The starting design was an antibody Fv against the photolyase/cryptochrome alpha/beta domain of mouse Cryptochrome-1.

Target: VNAVHWFRKGLRLHDNPALKECIQGADTIRCVYILDPWFAGSSNVGINRWRFLLQCLEDLDANLRKLNSRLFVIRGQPADVFPRLFKEWNITKLSIEYDSEPFGKERDAAIKKLATEAGVEVIVRISHTL

Starting design: VH: QVQLQESGPGLVAPSQSLSITCTVSGFSLTKKQVNWVRQPPGKGLEWLGMIDYGGNTEYNSALKSRLSISKDNSKSQVFLKMNSLHTDDTARYYCARQFLQFLDYWGQGTTLTVSS VL: DIVLTQSPASLSASVGETVTITCRASGNIFNNVAWYQQKQGKSPQLLVYYVDILEDGVPSRFSGSGSGTQYSLKINSLQPEDFGSYYCQHDDFDSLTFGGGTKLEIK

This is the structural model for those sequences.
């Protein structure tokens, strides 16, 4: 079983039920973050927000490397990226945290459809907050 | 203020060993990864290897039997060792800081000549 | 390992011209491509990362494009300071790989 965990908002390893379940069932697991074309350096989002995002991604990568893994930051739109990843990495499982925002729901529904068409099981879990 | 500076022996005889030190400033080796890249005279760039935040290493598969990379976080130093030198190892040797998938800051490089 | 093939290996052009340098990968590299400039006698410098994002301070006459296995660096309206060598680069997730380079010389 070759799995991908897709980070979106929860850029962390702890309290991540989707990631934990993904790890338990996989022969390989790759953690990815999709860097949307909207992020064209500092010009669209401002220099401080751009630098903050990149630092967060590097911090996540550092934490993943402590576990003999790494973060794969991939430039592109999710709907273009995932079909190629599923094929090139022989992926059978995709893991994500539930995103309740309307845009996130629509994006995730589109990705779930692409995953189903590729024979990829989608795991969605809710992260508990207190 | 981010700086990397390589220092090495300059001239070494064949079959001996190379040791080059990269001294960094403006960042911590616990927060950034460092790569080694060489460039033979008049030729292109060749990646040699890297050392990550926690000290894990990866090497160019064609050279890995001769390479060793290590670091001392407290001294802000990264070390490249290469054994069994050949004249073909004559090159400029760079250390470079990795940020995600790319090399955002490079040292000036140090030239190694392998000659009898 | 992924192999990056740059073309052309060398290129002569005049100030004011527009040039395009290409980088072909032996497999899909998922837009993880950077471009470096190396002026004579100097260290390489990062120009473009993730295909089309310019490093801070890089003039807008530089632009990157591509997807899949085919990527390009375009330089509009060449300036005297643009002459030198250019390298594409990919992080192969286990190793870093450079293209063979393109020398850009004044005509």
């Amino acid at each position: 079983v070759n799995a991908v965990h897709w980070f979106r908002k929860g850029l962390r390893l702890h309290d991540n039920p989707a990631l934990k379940e993904c790890i338990q069932g996989a022969d390989t697991i790759r953690c990815v973050y999709i860097l949307d074309p909207w992020f064209a350096g500092s010009s669209n989002v401002g220099i401080n927000r751009w630098r903050f995002l990149l630092q967060c991604l590097e911090d996540l990568d550092a934490n993943l490397r402590k576990l003999n893994s790494r973060l794969f930051v991939i430039r592109g739109q999710p709907a273009d990226v995932f079909p190629r990843l599923f094929k090139e990495w022989n992926i059978t499982k995709l893991s994500i945290e539930y995103d309740s925002e309307p845009f996130g729901k629509e994006r995730d529904a589109a990705i779930k459809k692409l995953a189903t068409e590729a024979g990829v099981e989608v795991i969605v879990r809710i992260s508990h907050t207190l | 203020q981010v700086q990397l500076q390589e220092s090495g022996p300059g001239l070494v005889a064949p079959s001996q060993s190379l040791s080059i030190t990269c001294t960094v400033s403006g960042f911590s080796l616990t927060k950034k990864q460092v790569n080694w890249v060489r460039q033979p005279p008049g030729k292109g760039l060749e990646w040699l290897g890297m050392i990550d935040y926690g000290g894990n290493t990866e090497y160019n598969s064609a050279l890995k039997s001769r390479l060793s990379i290590s670091k001392d976080n407290s001294k802000s130093q990264v070390f490249l060792k290469m054994n069994s030198l050949h004249t073909d190892d004559t090159a400029r040797y760079y250390c470079a800081r990795q940020f995600l998938q790319f090399l955002d800051y490079w040292g000036q490089g140090t030239t190694l000549t392998v000659s009898s | 390992d992924i192999v990056l093939t740059q073309s052309p290996a060398s290129l002569s052009a005049s100030v004011g011209e527009t040039v395009t340098i290409t980088c072909r990968a032996s497999g899909n590299i998922f837009n993880n491509v950077a471009w470096y400039q190396q002026k004579q006698g100097k260290s390489p410098q990062l120009l473009v990362y993730y295909v089309d994002i310019l490093e801070d301070g890089v003039p807008s006459r530089f632009s990157g494009s591509g997807s899949g296995t085919q990527y390009s660096l375009k330089i509009n309206s060449l300036q005297p300071e643009d002459f030198g060598s250019y390298y594409c680069q990919h992080d192969d997730f286990d190793s870093l790989t450079f293209g063979g380079g393109t020398k850009l010389e004044i005509k």

Numbering is sequential along each chain; binder residues are marked VH or VL, and all others belong to the target. All structures and binding effects here are computed and would need experimental confirmation.

VH lay along the helix running from Leu54 to Arg65, with VH Lys32 forming a salt bridge to Glu58. VL covered the strand around Val73 and Arg75 and reached the helix bearing Glu88, while its aspartates paired with Arg51, Arg70 and Arg75.

## Design 1: VH Q33M

VH Gln33, in CDR-H1, hydrogen-bonded to Arg65 and lay against it. The mutation brought a predicted gain and became the working design. Methionine kept only the packing, and VH Gln101 gained a hydrogen bond to the Val73 backbone. A flexible nonpolar side chain may suit the aliphatic stem of Arg65.

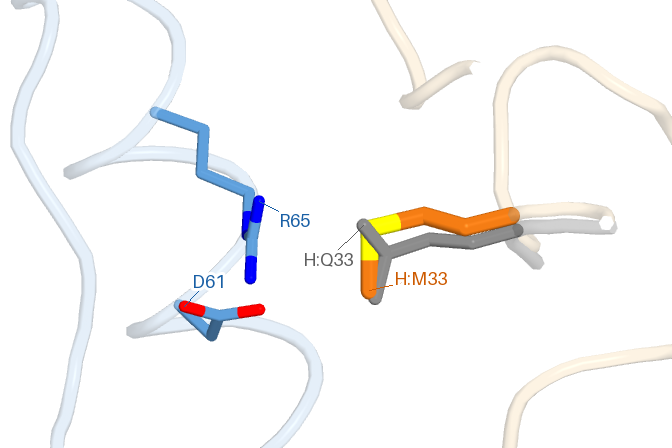
VH Q33M beside Asp61 and Arg65, with the old side chain gray, the new one orange and target residues blue. These views use one predicted model apiece and draw its polar contacts as dashes; a bond that most other predictions lack is treated as absent in the text.

## Design 2: VL Y50W+V51I+S95P

VL Tyr50, in CDR-L2, rested on Leu35, Val73 and Arg75; VL Val51 and VL Ser95 had no lasting contacts. Predicted binding was about the same, so the set was not kept. Tryptophan added Trp50, Leu54 and hydrogen bonds to Val73 and Arg75, while isoleucine grazed Arg75 and proline made no steady contact. VL Phe93 lost its backbone hydrogen bond to Arg70, so opposing effects may have cancelled.

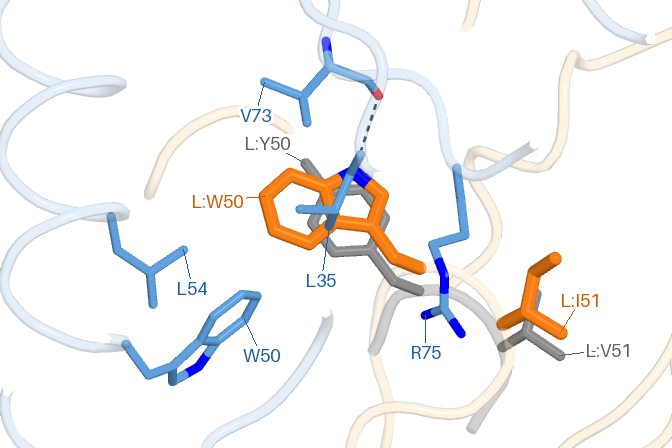
VL Y50W+V51I with Leu35, Trp50, Leu54, Val73 and Arg75.

## Design 3: VH D52Y + VL F30H+N32L

VH Asp52 brushed Arg65, and VL Asn32 brushed Val73 and Ile74. VL Phe30, in CDR-L1, sat against Arg84, Leu85 and Glu88. A large predicted loss followed. The Fv could not be placed reliably, leaving no contacts to explain the result or single out a mutation.

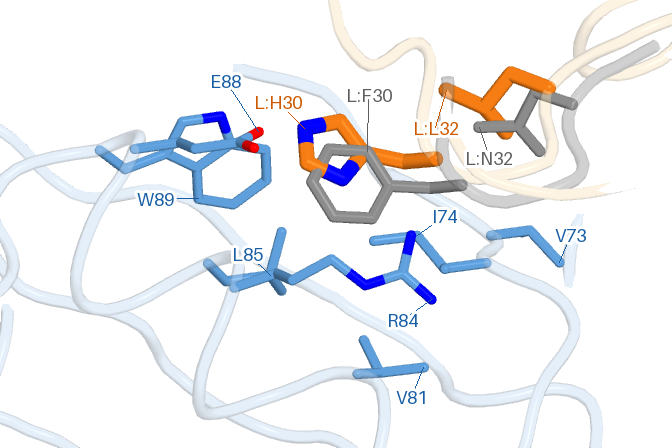
VL F30H+N32L near Val73, Ile74, Arg84, Leu85 and Glu88.

## Design 4: VL D56G

VL Asp56, in CDR-L2, formed a salt bridge with Arg51. Predicted binding was much weaker. Glycine had no steady contact and the Fv adopted a different pose, suggesting that the charge pair helped orient it or that glycine loosened the loop.

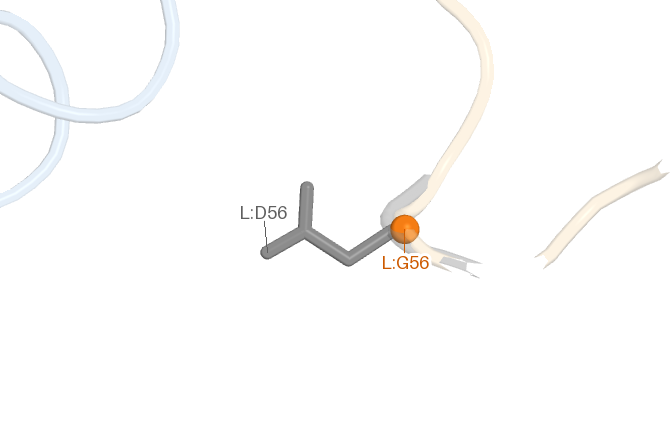
VL D56G, with the old binder laid onto the new pose and no target residue near enough to draw.

## Design 5: VH D52L+F99L + VL F93V

VH Asp52 skimmed Arg65, and VH Phe99, in CDR-H3, contacted Leu54. VL Phe93, in CDR-L3, packed against Phe72 and Trp89 and hydrogen-bonded to Arg70 through its backbone. Together the mutations gave a predicted gain and were carried forward.

VH Leu99 reached both Leu54 and Glu58, while VH Leu52 only grazed Arg65 and VL Val93 only grazed Arg70. VL Asp94 gained a salt bridge to Arg65, and VL Asp56 met Ile47. Removing an acid near Arg65 may have freed it for VL Asp94, though no mutation was isolated.

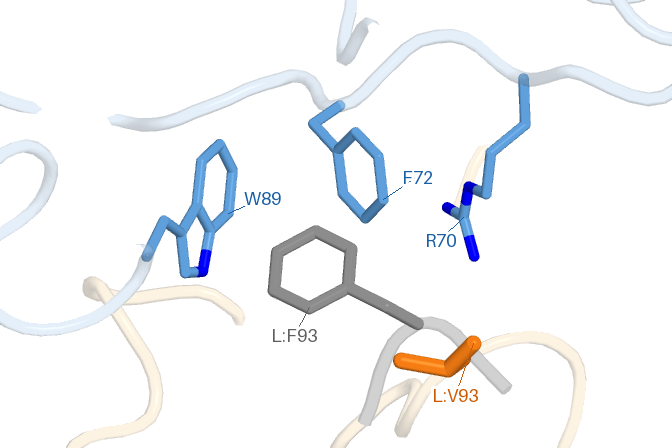
VL F93V with Arg70, Phe72 and Trp89.

## Design 6: VH Y53D

VH Tyr53, in CDR-H2, hydrogen-bonded to Asp61 and covered Ala62 and Arg65. Aspartate weakened predicted binding. It scarcely reached Ala62, and the bridge from VL Asp94 to Arg65 disappeared. A short acid probably covers this helix poorly and may be repelled by Asp61.

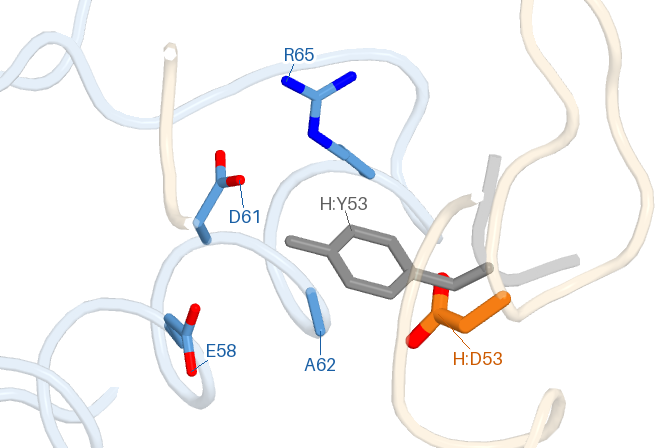
VH Y53D with Glu58, Asp61, Ala62 and Arg65.

## Design 7: VH Y53F

This mutation removed only the hydroxyl from VH Tyr53, the partner of Asp61. The result was a predicted loss. The ring still covered Ala62 and Arg65, and VL Val93 gained a backbone hydrogen bond to Arg70, but the Asp61 bond and the VL Asp94 bridge were gone. Both replacements thus point to the hydroxyl as important.

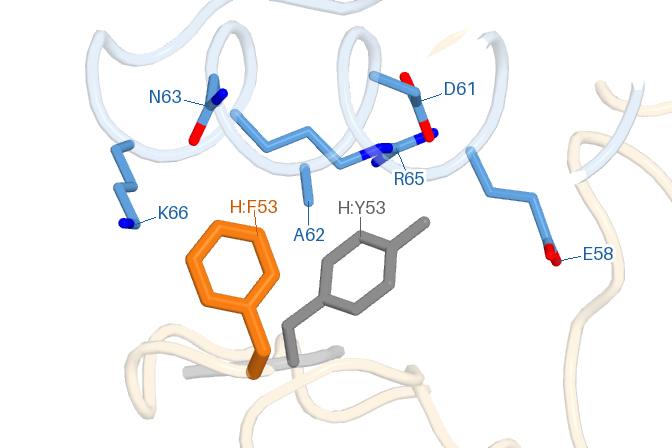
VH Y53F with Glu58, Asp61, Ala62 and Arg65.

## Design 8: VH L52G + VL F30Y+D91S

VH Leu52 lightly touched Arg65, VL Phe30 lay on Arg84, Leu85 and Glu88, and VL Asp91, in CDR-L3, paired with Arg70. Predicted binding was weaker. Tyrosine hydrogen-bonded to Glu88 but left Arg84, and VL Val93 picked up Phe72. Glycine and serine made no steady contacts, and VL Asp94 lost Arg65. The missing salt bridges plausibly outweighed the additions.

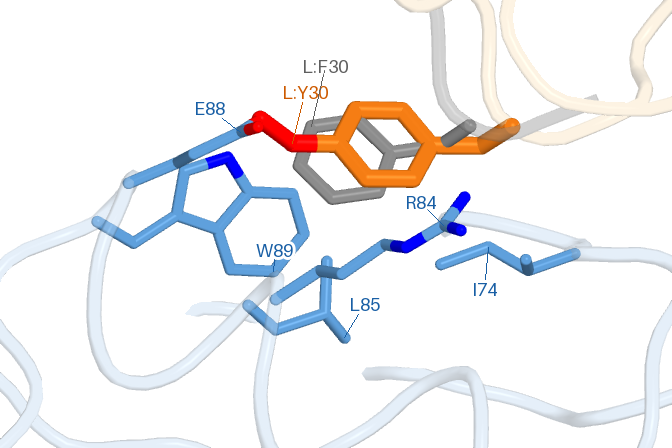
VL F30Y with Ile74, Arg84, Leu85, Glu88 and Trp89.

## Design 9: VH L52F

VH Leu52, in CDR-H2, had only a glancing contact with Arg65. Enlarging it produced a predicted loss. Phenylalanine did pack against Arg65, while VL Ile53 gained Ala40 and VL Asp56 left Ile47. These contacts offer no clear explanation.

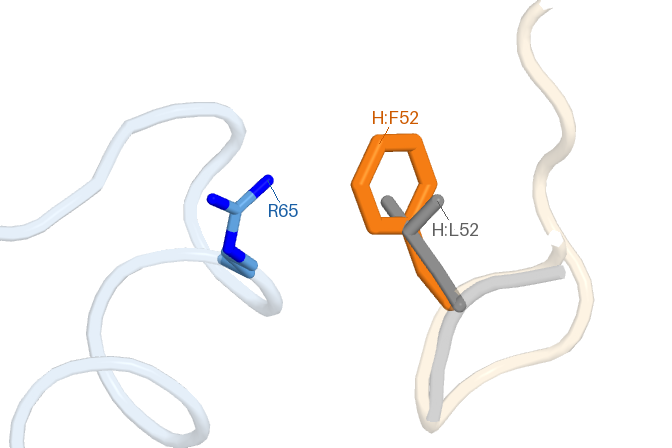
VH L52F beside Arg65.

## Design 10: VH K31S + VL D52L+I53K

VH Lys31 had no steady contact. In CDR-L2, VL Asp52 paired with Arg75, and VL Ile53 lay against Trp50 and Arg75. The combination weakened predicted binding. Serine remained uninvolved, leucine touched Arg75 without a charge pair, lysine kept only Trp50, and VL Asp56 lost Ile47. Removing an acid and adding a base beside Arg75 was probably unfavorable.

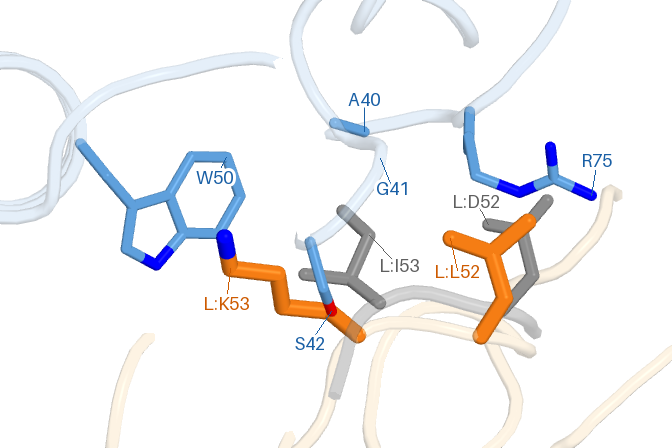
VL D52L+I53K with Ala40, Trp50 and Arg75.

## Design 11: VL N28S

VL Asn28, in CDR-L1, rested against Glu88. Predicted binding was essentially unchanged, and asparagine stayed. Serine hydrogen-bonded to Glu88, but VH Leu99 lost Glu58 and VL Asp56 lost Ile47. A bond at the edge of the site may add little, since water competes for it.

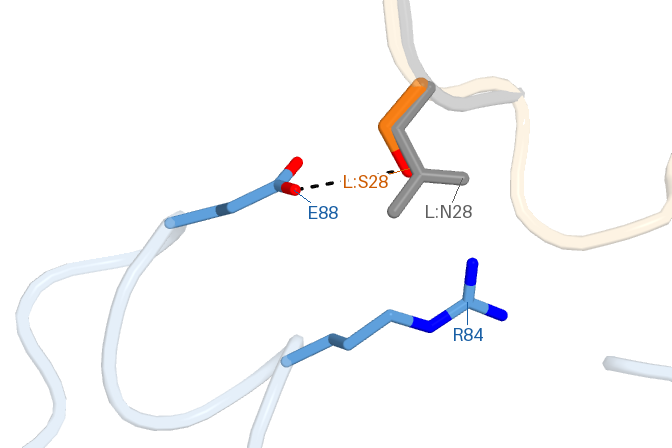
VL N28S with Arg84 and Glu88.

## Design 12: VL Y50W

VL Tyr50, against Leu35, Val73 and Arg75, was now mutated alone. Predicted binding was stronger, and this became the working design. Tryptophan retained those contacts, extended to Trp50 and Leu54, and hydrogen-bonded to the Val73 backbone, although VL Asp56 left Ile47. The indole likely fills this largely hydrophobic patch better. In design 2, the accompanying mutations or the earlier background may have masked that benefit.

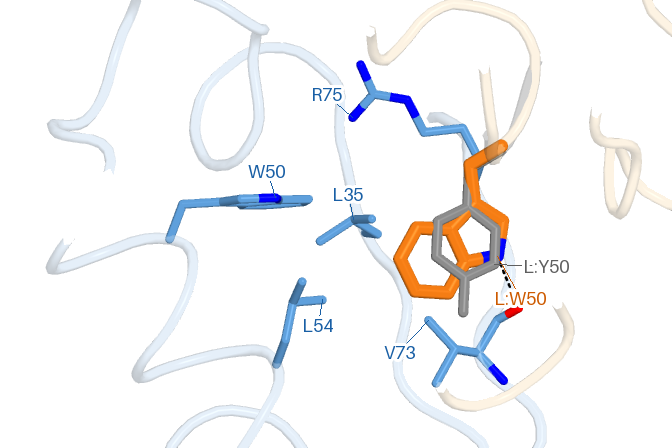
VL Y50W with Leu35, Trp50, Leu54, Val73 and Arg75.

## Design 13: VH L52F

In the updated working design, VH Leu52 packed against Arg65. Phenylalanine again gave a predicted loss. It made the same contact, so the cause is unclear; a rigid ring may fit here less comfortably than leucine.

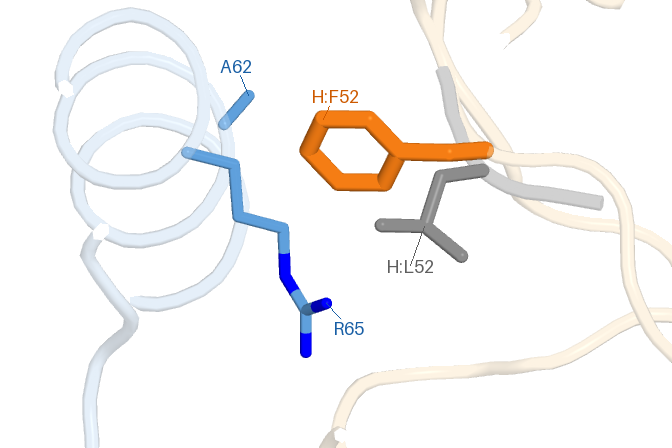
VH L52F with Ala62 and Arg65.

## Design 14: VH L100M + VL D52L+D91E

VH Leu100, in CDR-H3, sat on Leu57 and Glu58, while VL Asp52 and VL Asp91 paired with Arg75 and Arg70, respectively. The predicted loss was large. Methionine kept the same partners, and glutamate bridged both Arg65 and Arg70. Leucine merely touched Arg75, and VL Trp50 and VL Ile53 stopped packing on that arginine, despite some new contacts nearby. As in design 10, disruption around Arg75 is a plausible cause, though VL D52L was never tested alone.

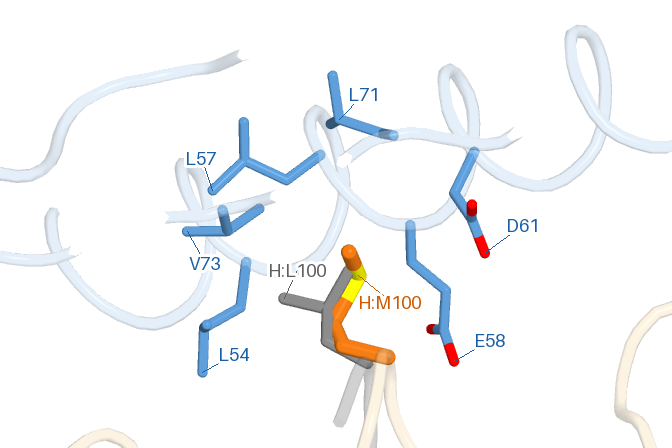
VH L100M with Leu54, Leu57, Glu58 and Val73.

## Design 15: VL D91E

VL Asp91, the partner of Arg70, was lengthened on its own. Predicted binding held about level, and the mutation was not kept. Glutamate preserved the salt bridge, so either acid appears to serve, and this mutation alone is unlikely to explain design 14.

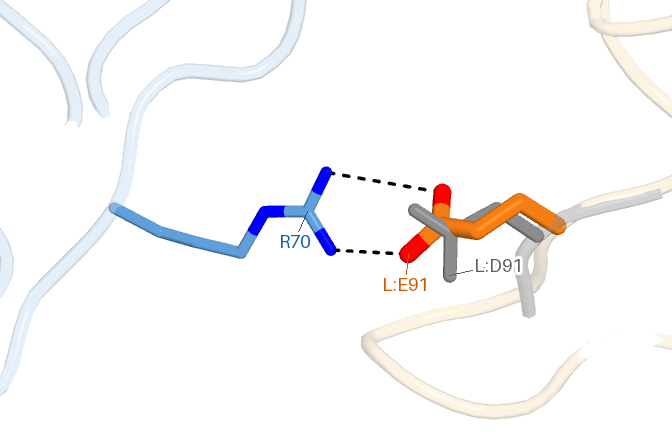
VL D91E beside Arg70.

## Design 16: VL E55Y

VL Glu55, in CDR-L2, had no persistent target contact. There was no clear predicted gain or loss, and the working design stood. Tyrosine also stayed out of the interface, which likely explains the tolerance, although VH Leu100 picked up Val73.

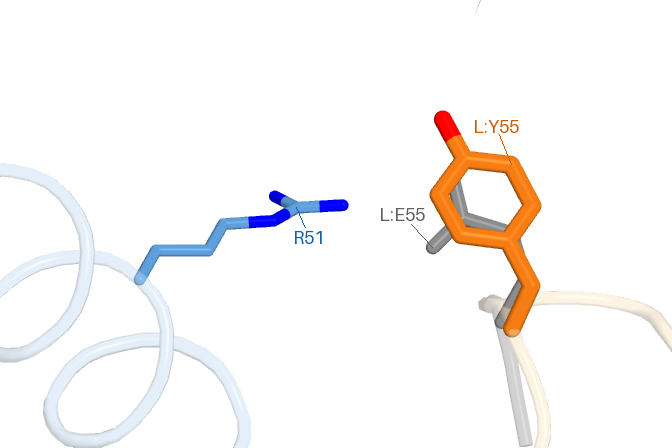
VL E55Y near Arg51.

## The final design

Design 12 was the best overall, carrying VH Q33M+D52L+F99L and VL Y50W+F93V. It showed a large predicted gain over the start, with a confidently modelled interface.

Final design: VH: QVQLQESGPGLVAPSQSLSITCTVSGFSLTKKMVNWVRQPPGKGLEWLGMILYGGNTEYNSALKSRLSISKDNSKSQVFLKMNSLHTDDTARYYCARQLLQFLDYWGQGTTLTVSS VL: DIVLTQSPASLSASVGETVTITCRASGNIFNNVAWYQQKQGKSPQLLVYWVDILEDGVPSRFSGSGSGTQYSLKINSLQPEDFGSYYCQHDDVDSLTFGGGTKLEIK

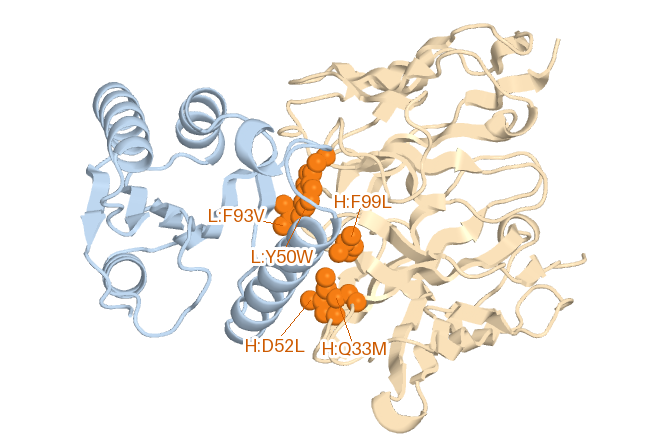
The final complex, with the target pale blue, the binder pale orange and mutated side chains as orange spheres.

## What the target wants

The predictions favor tryptophan at VL 50, covering the patch around Leu35, Trp50, Leu54 and Val73 and bonding to the strand's backbone. Along the Leu54–Arg65 helix, they favor methionine at VH 33 and tyrosine at VH 53, whose hydroxyl reaches Asp61. Leucines at VH 52 and VH 99 and valine at VL 93 helped as a set. VH Lys32, VH Leu100 and VL Phe30 remained in the interface, but were never varied singly.

Around this packing, the predictions favor acids facing the target's arginines: VL Asp52 for Arg75, either acid at VL 91 for Arg70, and VL Asp94 for Arg65 and Arg70. VL Asp56 also seems worth keeping, although its Arg51 bridge was not among the final contacts.

They argue against stripping those charges, replacing VH Tyr53 with aspartate or phenylalanine, or putting phenylalanine at VH 52. The mutations tried at VL 28 and VL 55 offered little.